# Editing a minibinder against a response regulator receiver protein

The target, a response regulator receiver protein from Turneriella parva (possibly a single domain of it): MIVHGYRSSFMRPVHLVGEKHVTALAKPQGEPMKLMIVDDSSIMRKAIEKYLAGAGIEIVGTAGDGKQAVELFKTTLPDVVTLDITMPEMDGLQCLEELLKIKPDVKVMVVSALKDEATALEALKKGARSFLGKPFTPESIKEAFDQVVAD

The starting binder, 68 residues long: MSSASLRRMFASMRDYLAEESADSPAEIAEFDRGFAEILARDESFNRKFRKLIRLFRKFKRILRRRRR

Here is the predicted structure of the unmutated complex.
Amino acid sequence: MIVHGYRSSFMRPVHLVGEKHVTALAKPQGEPMKLMIVDDSSIMRKAIEKYLAGAGIEIVGTAGDGKQAVELFKTTLPDVVTLDITMPEMDGLQCLEELLKIKPDVKVMVVSALKDEATALEALKKGARSFLGKPFTPESIKEAFDQVVAD
Amino acid sequence: MSSASLRRMFASMRDYLAEESADSPAEIAEFDRGFAEILARDESFNRKFRKLIRLFRKFKRILRRRRR
């Protein structure tokens, strides 16, 4: 697919041709995408909120560690999570696994100060939809987000 | 250097896909072809890496369906 010109989220009904209840199972057009942000830095959480701000996105919560993230996730059931796996309190890859156990279709975008390929591969094997190294630009995280949502 | 990192990531992904879905040579060949197309593009490392992630996830899904 050519990167320019793709349409976010609204191209999804094509992927559901085999579904019996596409309208009941597909997110209705105009319903906000629920986003949860997990990062131990309040500056980073606010930056991600700012970079991903836009029509169709609802921030349902933010968490400063993996335990808070899992608890908040159980009550908010977001569609997308940005997850910093380098947080000191909990193994971020274990947090990724826990979220996917609760909601297998959640779209987890991993961010990490550890940019090595082994860390990235482990996140992707466990089901992450995206892997972004820190620091990232507003453009790079927005592009990653748009691709994750459109998938 | 970035190209070397991309190739190493591809190789690791390829090994994982082959282990997950033993005896799927046609699908692995298509994954290889998809990576070759990504590598040939005149794009930044970040854009190629995101395309590789999408390719990897696509084939994980395809190969999972073939298992059960």

The site on the target has a nonpolar patch formed by Ala120, Leu121, Leu124 and Phe131, along with charged residues including Glu117, Lys125, Arg129, Glu143 and Asp151. The binder faces it with its first and third helices. Below, every residue numbered above 100 is the target's, and the others are the binder's. All structures and binding effects here are computed by a predictive model, not measured.

## Round 1: Phe56Tyr

Phe56, in the binder's third helix, rests against the target's Leu124. What does adding a hydroxyl to its ring do?

Prediction: The modelled interaction gets weaker, so the starting sequence remains the working design. Tyr56 still meets Leu124, but Lys60 loses its hydrogen bond to that residue's backbone. The hydroxyl may fit poorly beside the nonpolar patch.

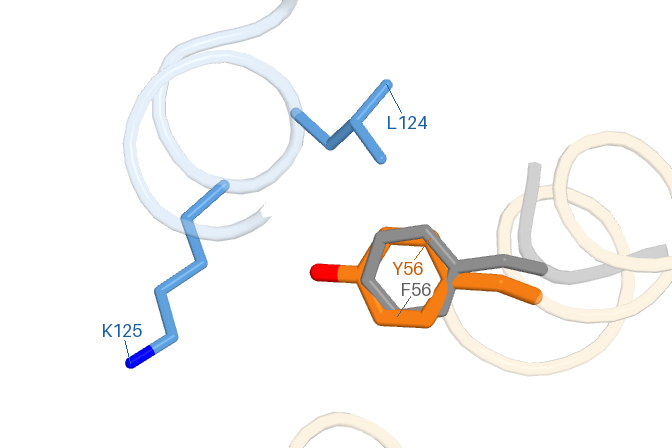
Phe56Tyr beside Leu124 and Lys125, with the old side chain gray, the new one orange and target residues blue. Throughout, dashed lines are the polar contacts of just the one model drawn; a bond that most other predictions lack is treated as absent in the text.

## Round 2: Arg8Lys/Ser12Glu/Tyr16Ser/Lys60Arg

In the first helix, Arg8 forms a salt bridge with Glu117, Ser12 grazes Leu121 and Tyr16 lies against Lys125. In the third, Lys60 hydrogen-bonds to the backbone of Leu124 and Lys125. What if all four change?

Prediction: Predicted binding is weaker, and the edits are dropped. Lys8 and Arg60 preserve the salt bridge and hydrogen bonds, but close packing is lost at positions 8, 16 and 56. That may explain the result, though no single edit can be blamed.

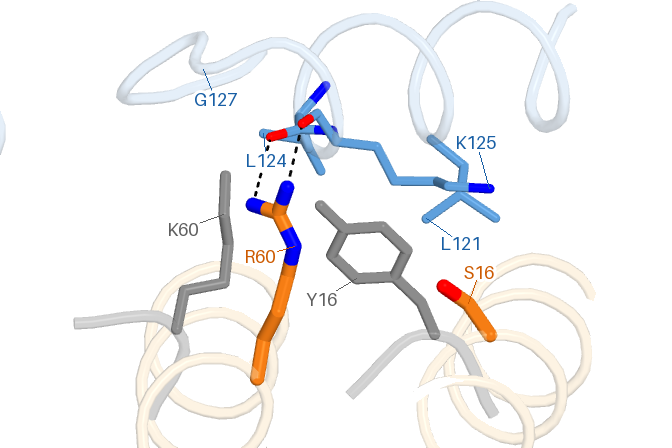
Lys60Arg and Tyr16Ser with target Leu121, Leu124 and Lys125.

## Round 3: Arg8Ile/Arg41Lys/Phe56Leu/Lys60Met

Arg8 pairs with Glu117, Phe56 meets Leu124 and Lys60 bonds to the target's backbone, while the loop residue Arg41 has no lasting partner. Can aliphatic side chains serve at the three contact positions?

Prediction: This variant is predicted to bind far more weakly and is discarded. It cannot be placed reliably on the target. Ile8 and Met60 cannot supply the old polar bonds, which plausibly contributes.

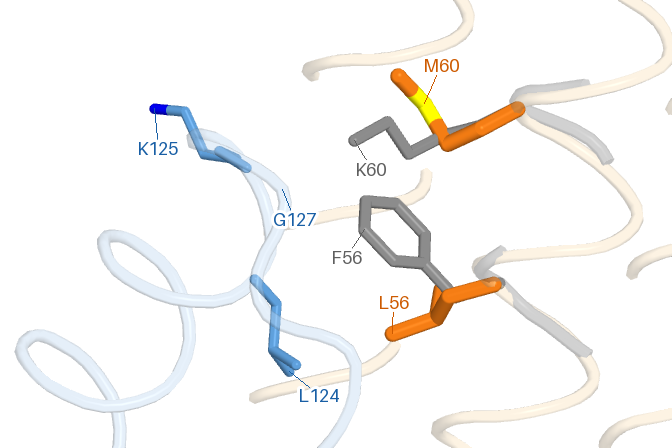
Lys60Met and Phe56Leu, overlaid on the working design's pose, near target Leu124 and Lys125.

## Round 4: Met9Val/Ser12Val/Met13Trp/Arg50Tyr

In the first helix, Met9 contacts Glu117 and Leu121, while Ser12 and Met13 only skim the patch. Arg50, in the third, pairs with Glu143 and touches Ala144. How does a more hydrophobic set fare?

Prediction: The modelled interaction gets weaker, and the working design stands. Trp13 reaches Ala120, Leu121 and Leu124, and Tyr50 lies along Glu143, Ala144 and Gln147. However, the binder shifts and Lys60 loses its backbone hydrogen bonds, suggesting that the new bulk displaces useful contacts.

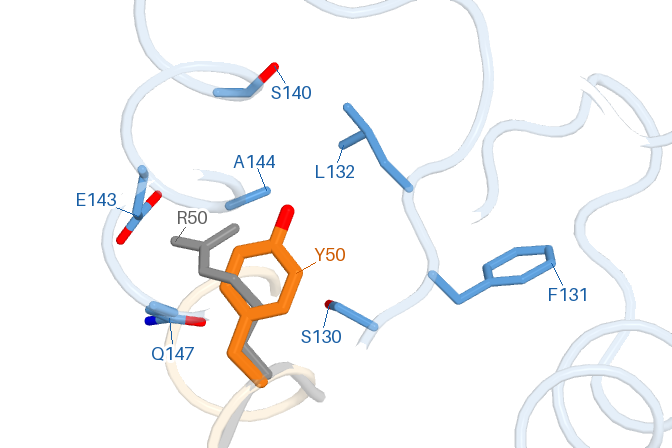
Arg50Tyr among target Phe131, Glu143, Ala144 and Gln147.

## Round 5: Arg57Met

Arg57, in the third helix, forms a salt bridge with Asp151 but also presses against the similarly charged Arg129. What follows from removing its charge?

Prediction: Predicted binding is much weaker, with no dependable placement, and Arg57 stays. The salt bridge probably outweighs any repulsion from Arg129.

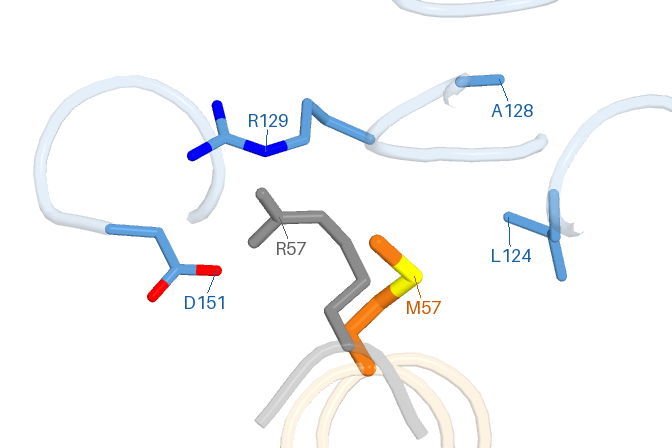
Arg57Met near target Arg129 and Asp151.

## Round 6: Arg57Tyr

Can tyrosine, which offers a ring and a hydrogen bond donor, take over Arg57's contacts with Arg129 and Asp151?

Prediction: The variant is predicted to bind more weakly and is set aside. Its position is uncertain, but like methionine, tyrosine lacks the positive charge that Asp151 seems to favor.

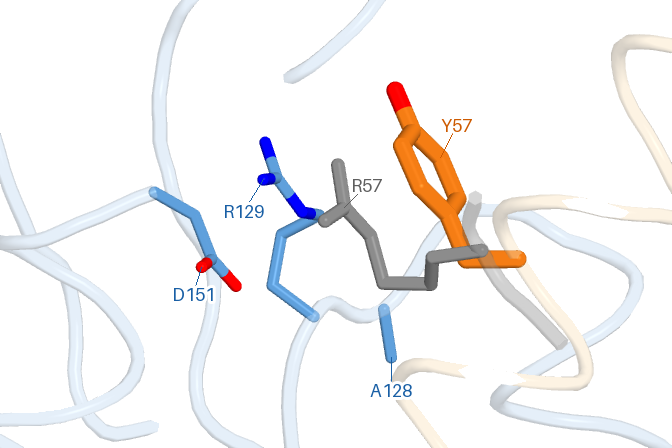
Arg57Tyr with target Ala128, Arg129 and Asp151.

## Round 7: Ser12Pro

Ser12 makes only glancing contact with Leu121. What does proline do here?

Prediction: The modelled interaction gets far weaker, and the edit is dropped. No trustworthy pose emerges. Proline lacks the backbone amide hydrogen that a helix relies on, so it may distort the first helix.

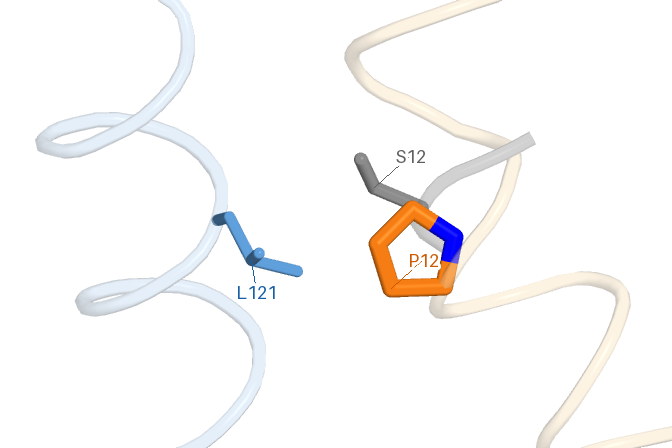
Ser12Pro beside target Leu121.

## Round 8: Arg50Gln

Arg50 has its salt bridge to Glu143 and its contact with Ala144. What happens with a shorter, neutral amide?

Prediction: Predicted binding is stronger, and Arg50Gln enters the working design. Gln50 hydrogen-bonds to Ser130 and the Phe131 backbone while touching Ala144 and Gln147. Elsewhere, Asn46 gains a hydrogen bond to the Ser140 backbone and Met9 reaches Ala120. The amide appears to suit the target's strand and let both helices settle in.

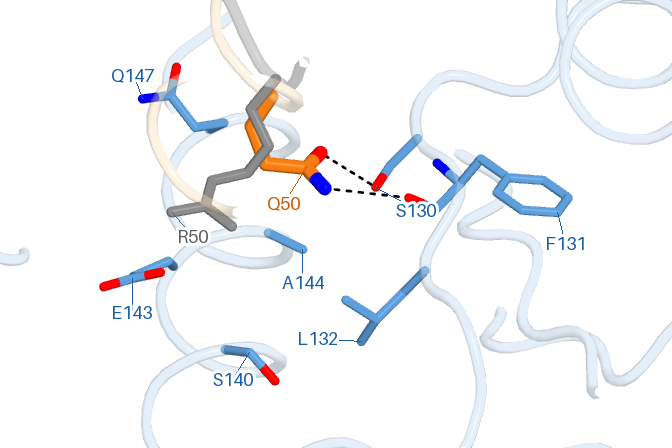
Arg50Gln among target Ser130, Phe131, Glu143 and Ala144.

## Round 9: Arg47Met/Gln50Asp/Arg54Lys/Arg57Lys

Along the third helix, Arg47 touches Glu143, Gln50 bonds to the strand, Arg54 meets Gln147 and Arg57 pairs with Asp151. What if each is shortened?

Prediction: Modelled binding is far weaker, and none of the edits is kept. The binder has no reliable placement. Shorter side chains may miss their partners, and Asp50 would bring negative charge near Glu143.

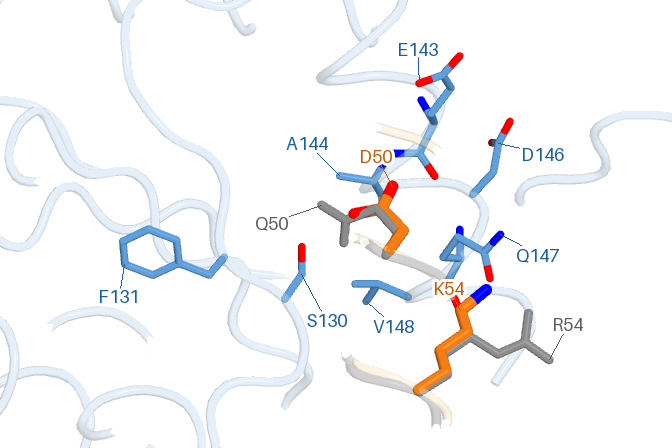
Gln50Asp and Arg54Lys, overlaid on the working design's pose, near target Ser130, Glu143 and Gln147.

## Round 10: Phe56Tyr

With Gln50 in place, Phe56 contacts both Leu121 and Leu124. How does tyrosine fare in this setting?

Prediction: The variant is again predicted to bind more weakly, so Phe56 remains. Tyr56 keeps Leu124 but loses Leu121, consistent with these leucines preferring a wholly nonpolar ring.

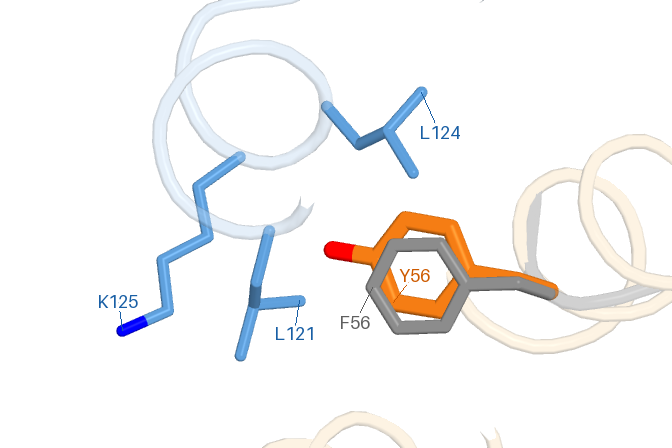
Phe56Tyr with target Leu121, Leu124 and Lys125.

## Round 11: Asn46Arg/Arg47Met/Phe49Glu/Phe56Gln

In the third helix, Asn46 hydrogen-bonds to Glu143 and the Ser140 backbone, Arg47 touches Glu143, Phe49 meets Phe131 and Phe56 covers the leucines. What comes of redistributing the polar and nonpolar groups?

Prediction: The modelled interaction gets much weaker, leaving the working design as it is. The new contacts cannot be read with confidence. Replacing both rings with polar groups may cost nonpolar packing, and Asn46's bonds may be missed too.

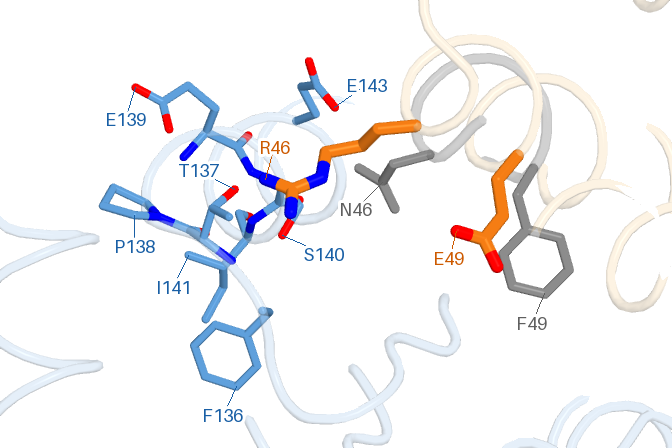
Asn46Arg and Phe49Glu, overlaid on the working design's pose, near target Phe136, Ser140 and Glu143.

## Round 12: Arg41Ser

Arg41 sits in a loop without a consistent target contact. Does its long, charged side chain matter?

Prediction: Predicted binding is about the same, and the edit is not adopted. Ser41 has no steady partner either, and Gln50's loss of contact with Gln147 seems to cost little.

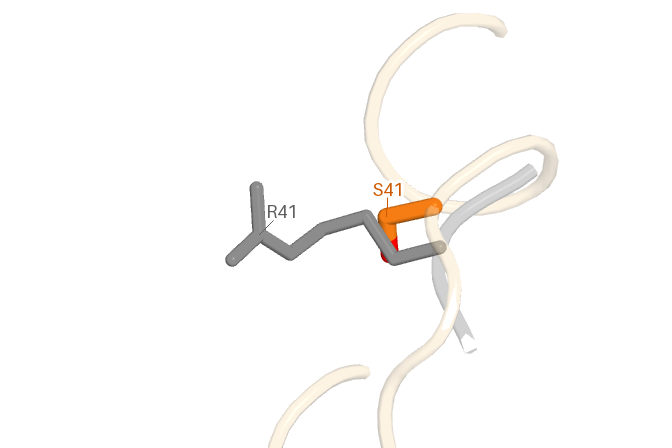
Arg41Ser, with no target residue near enough to draw.

## Round 13: Ser5Gly

Ser5, early in the first helix, brushes Glu117. What if its side chain is removed?

Prediction: The modelled interaction is essentially unchanged, and Ser5 stays. Gly5 also just brushes Glu117, so there is probably little contact to lose.

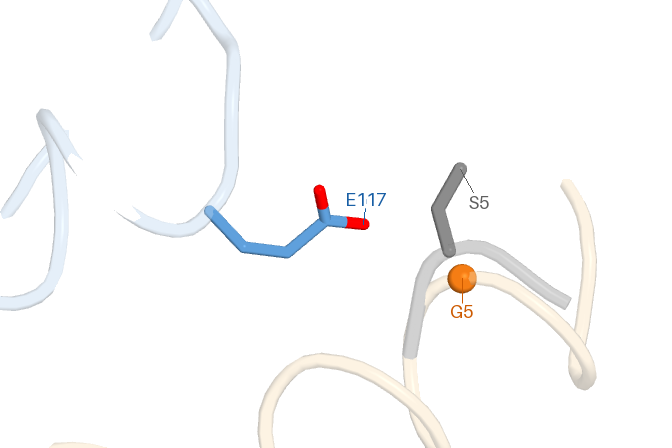
Ser5Gly beside target Glu117.

## Round 14: Met9Phe/Ser12Arg/Glu20Gln/Phe49Gln

Met9 lies against Glu117, Ala120 and Leu121, and Ser12 skims Glu117 and Leu121. Glu20, also in the first helix, has no regular partner, while Phe49 meets Phe131. What results when one ring is added and another removed?

Prediction: The variant is predicted to bind more tightly, and all four edits join the working design. Phe9 keeps methionine's contacts and adds Leu124, Arg12 rests on Glu117 and Ala118, and Ser5 gains a hydrogen bond to Glu117. Gln20 stays free, and Gln49 hardly reaches Phe131. Fuller coverage by the first helix is a likely reason, although the edits' shares cannot be separated.

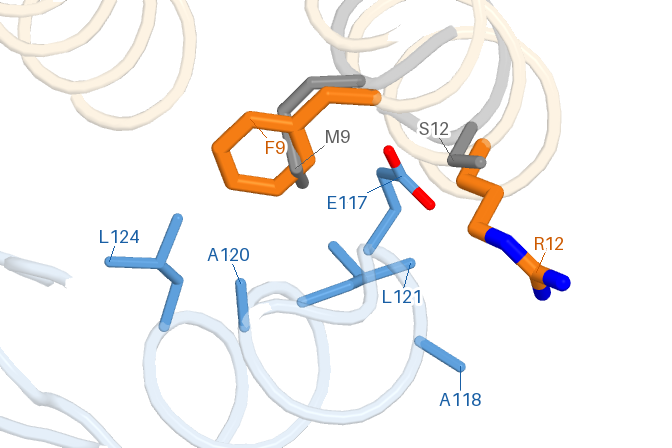
Met9Phe and Ser12Arg with target Glu117, Ala118, Ala120, Leu121 and Leu124.

## Round 15: Ser5Gly

Ser5 now hydrogen-bonds to Glu117. What does glycine do this time?

Prediction: Predicted binding holds about level, and serine is retained. Gly5 loses the bond, which may matter little because Arg8 and Arg12 also engage Glu117.

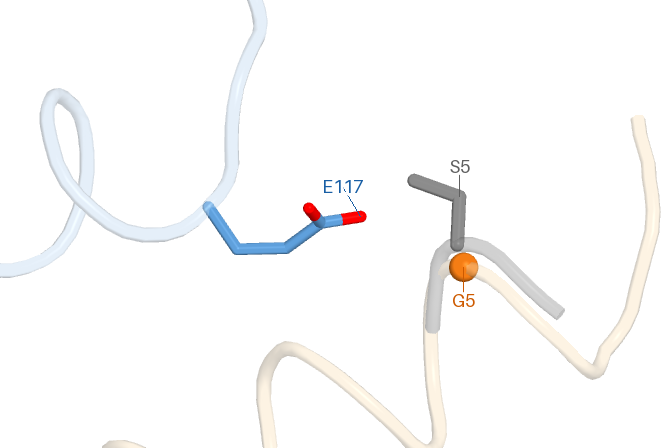
Ser5Gly next to target Glu117.

## Round 16: Phe9Tyr

Phe9 spans Glu117, Ala120, Leu121 and Leu124. How does a hydroxyl on this ring affect things?

Prediction: The modelled interaction gets weaker, so Phe9 is kept. Tyr9 hydrogen-bonds to the Lys115 backbone but gives up both leucines, and Ser5 loses its bond to Glu117. Although Tyr16 picks up Leu121, the gains apparently do not repay the lost packing.

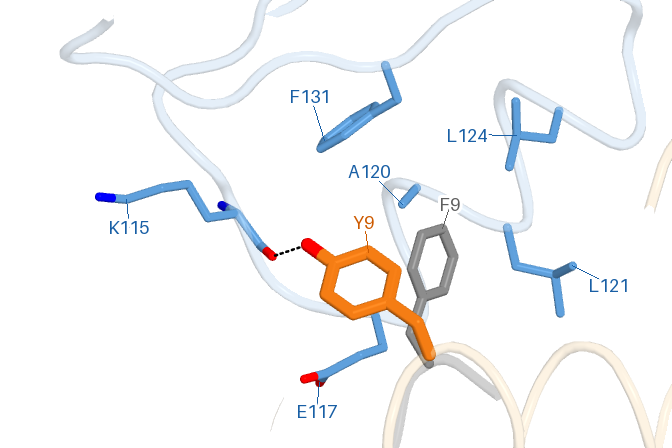
Phe9Tyr among target Lys115, Glu117, Leu121 and Leu124.

## Round 17: Arg8Trp

Arg8 lies along Glu117 and forms a salt bridge with it. What does a large aromatic side chain do in its place?

Prediction: Predicted binding is far weaker, and Arg8 remains. Trp8 touches Glu117, Ala118 and Leu121, but Arg12 moves from Glu117 and Ala118 to Leu121, and Phe9 loses Leu124. Both the missing salt bridge and the crowding of neighbors probably contribute.

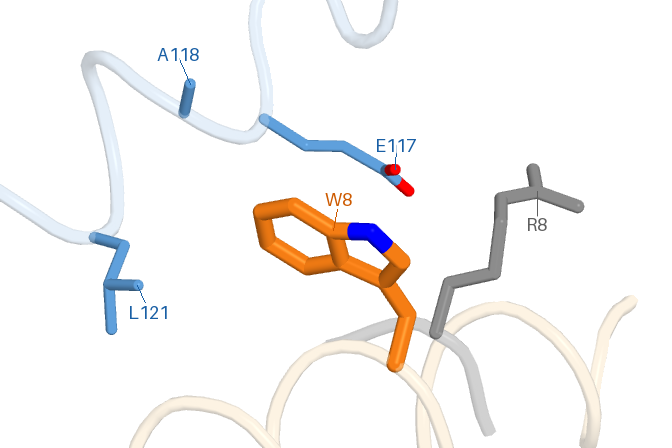
Arg8Trp with target Glu117, Ala118 and Leu121.

## Round 18: Arg65Ala

Arg65, near the end of the third helix, makes no sustained target contact. What does trimming it to alanine do?

Prediction: Modelled binding is much the same, and the edit is not carried forward. Ala65 likewise lacks a partner, which presumably explains the indifference.

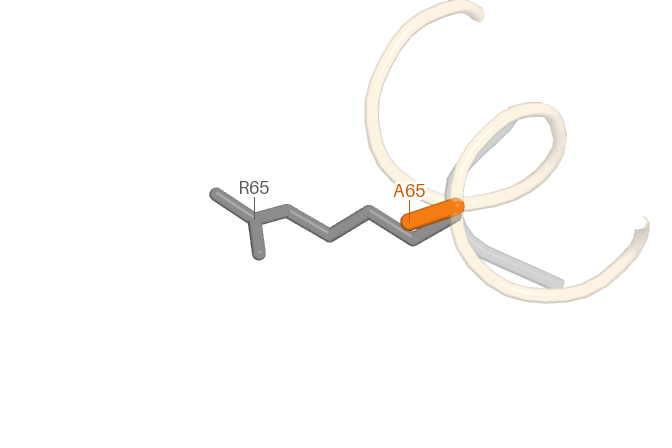
Arg65Ala, with no target residue close enough to show.

## What this target wants from a binder

The best design carries Met9Phe/Ser12Arg/Glu20Gln/Phe49Gln/Arg50Gln. It is predicted to bind far more tightly than the starting binder, through a confidently modelled interface.

Its sequence: MSSASLRRFFARMRDYLAEQSADSPAEIAEFDRGFAEILARDESFNRKQQKLIRLFRKFKRILRRRRR

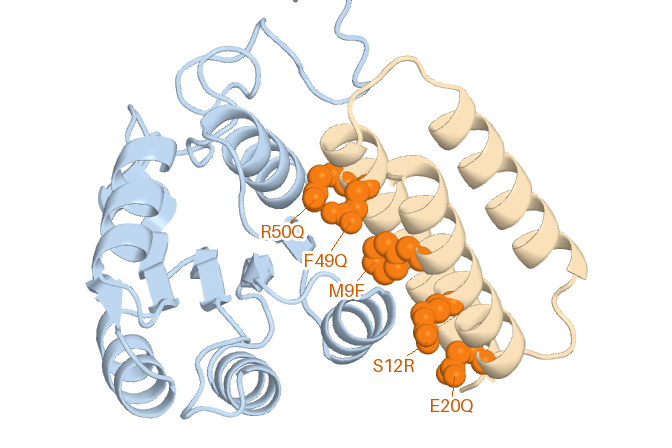
The whole final complex, with the target pale blue, the binder pale orange and side chains that differ from the start as orange spheres.

Over the target's Leu121 and Leu124, the predictions favor nonpolar side chains: the binder's Phe9 and Phe56, with Ile53 linking Leu124 and Phe131. They favor positive charge opposite the surrounding acids, with Arg8 and Arg12 at Glu117, Arg47 at Glu143 and Arg57 at Asp151. At position 50 they prefer a neutral amide that bonds to Ser130 and the Phe131 backbone. Asn46 at Ser140, Arg54 at Gln147, and Tyr16 and Lys60 at Lys125 add further contacts, though none is tested alone.

The predictions argue against tyrosine at positions 9 and 56, proline at 12, and uncharged replacements for Arg8 or Arg57, while positions 5, 41 and 65 tolerate the smaller residues tried singly. They also disfavor added bulk that makes new contacts at the expense of existing ones.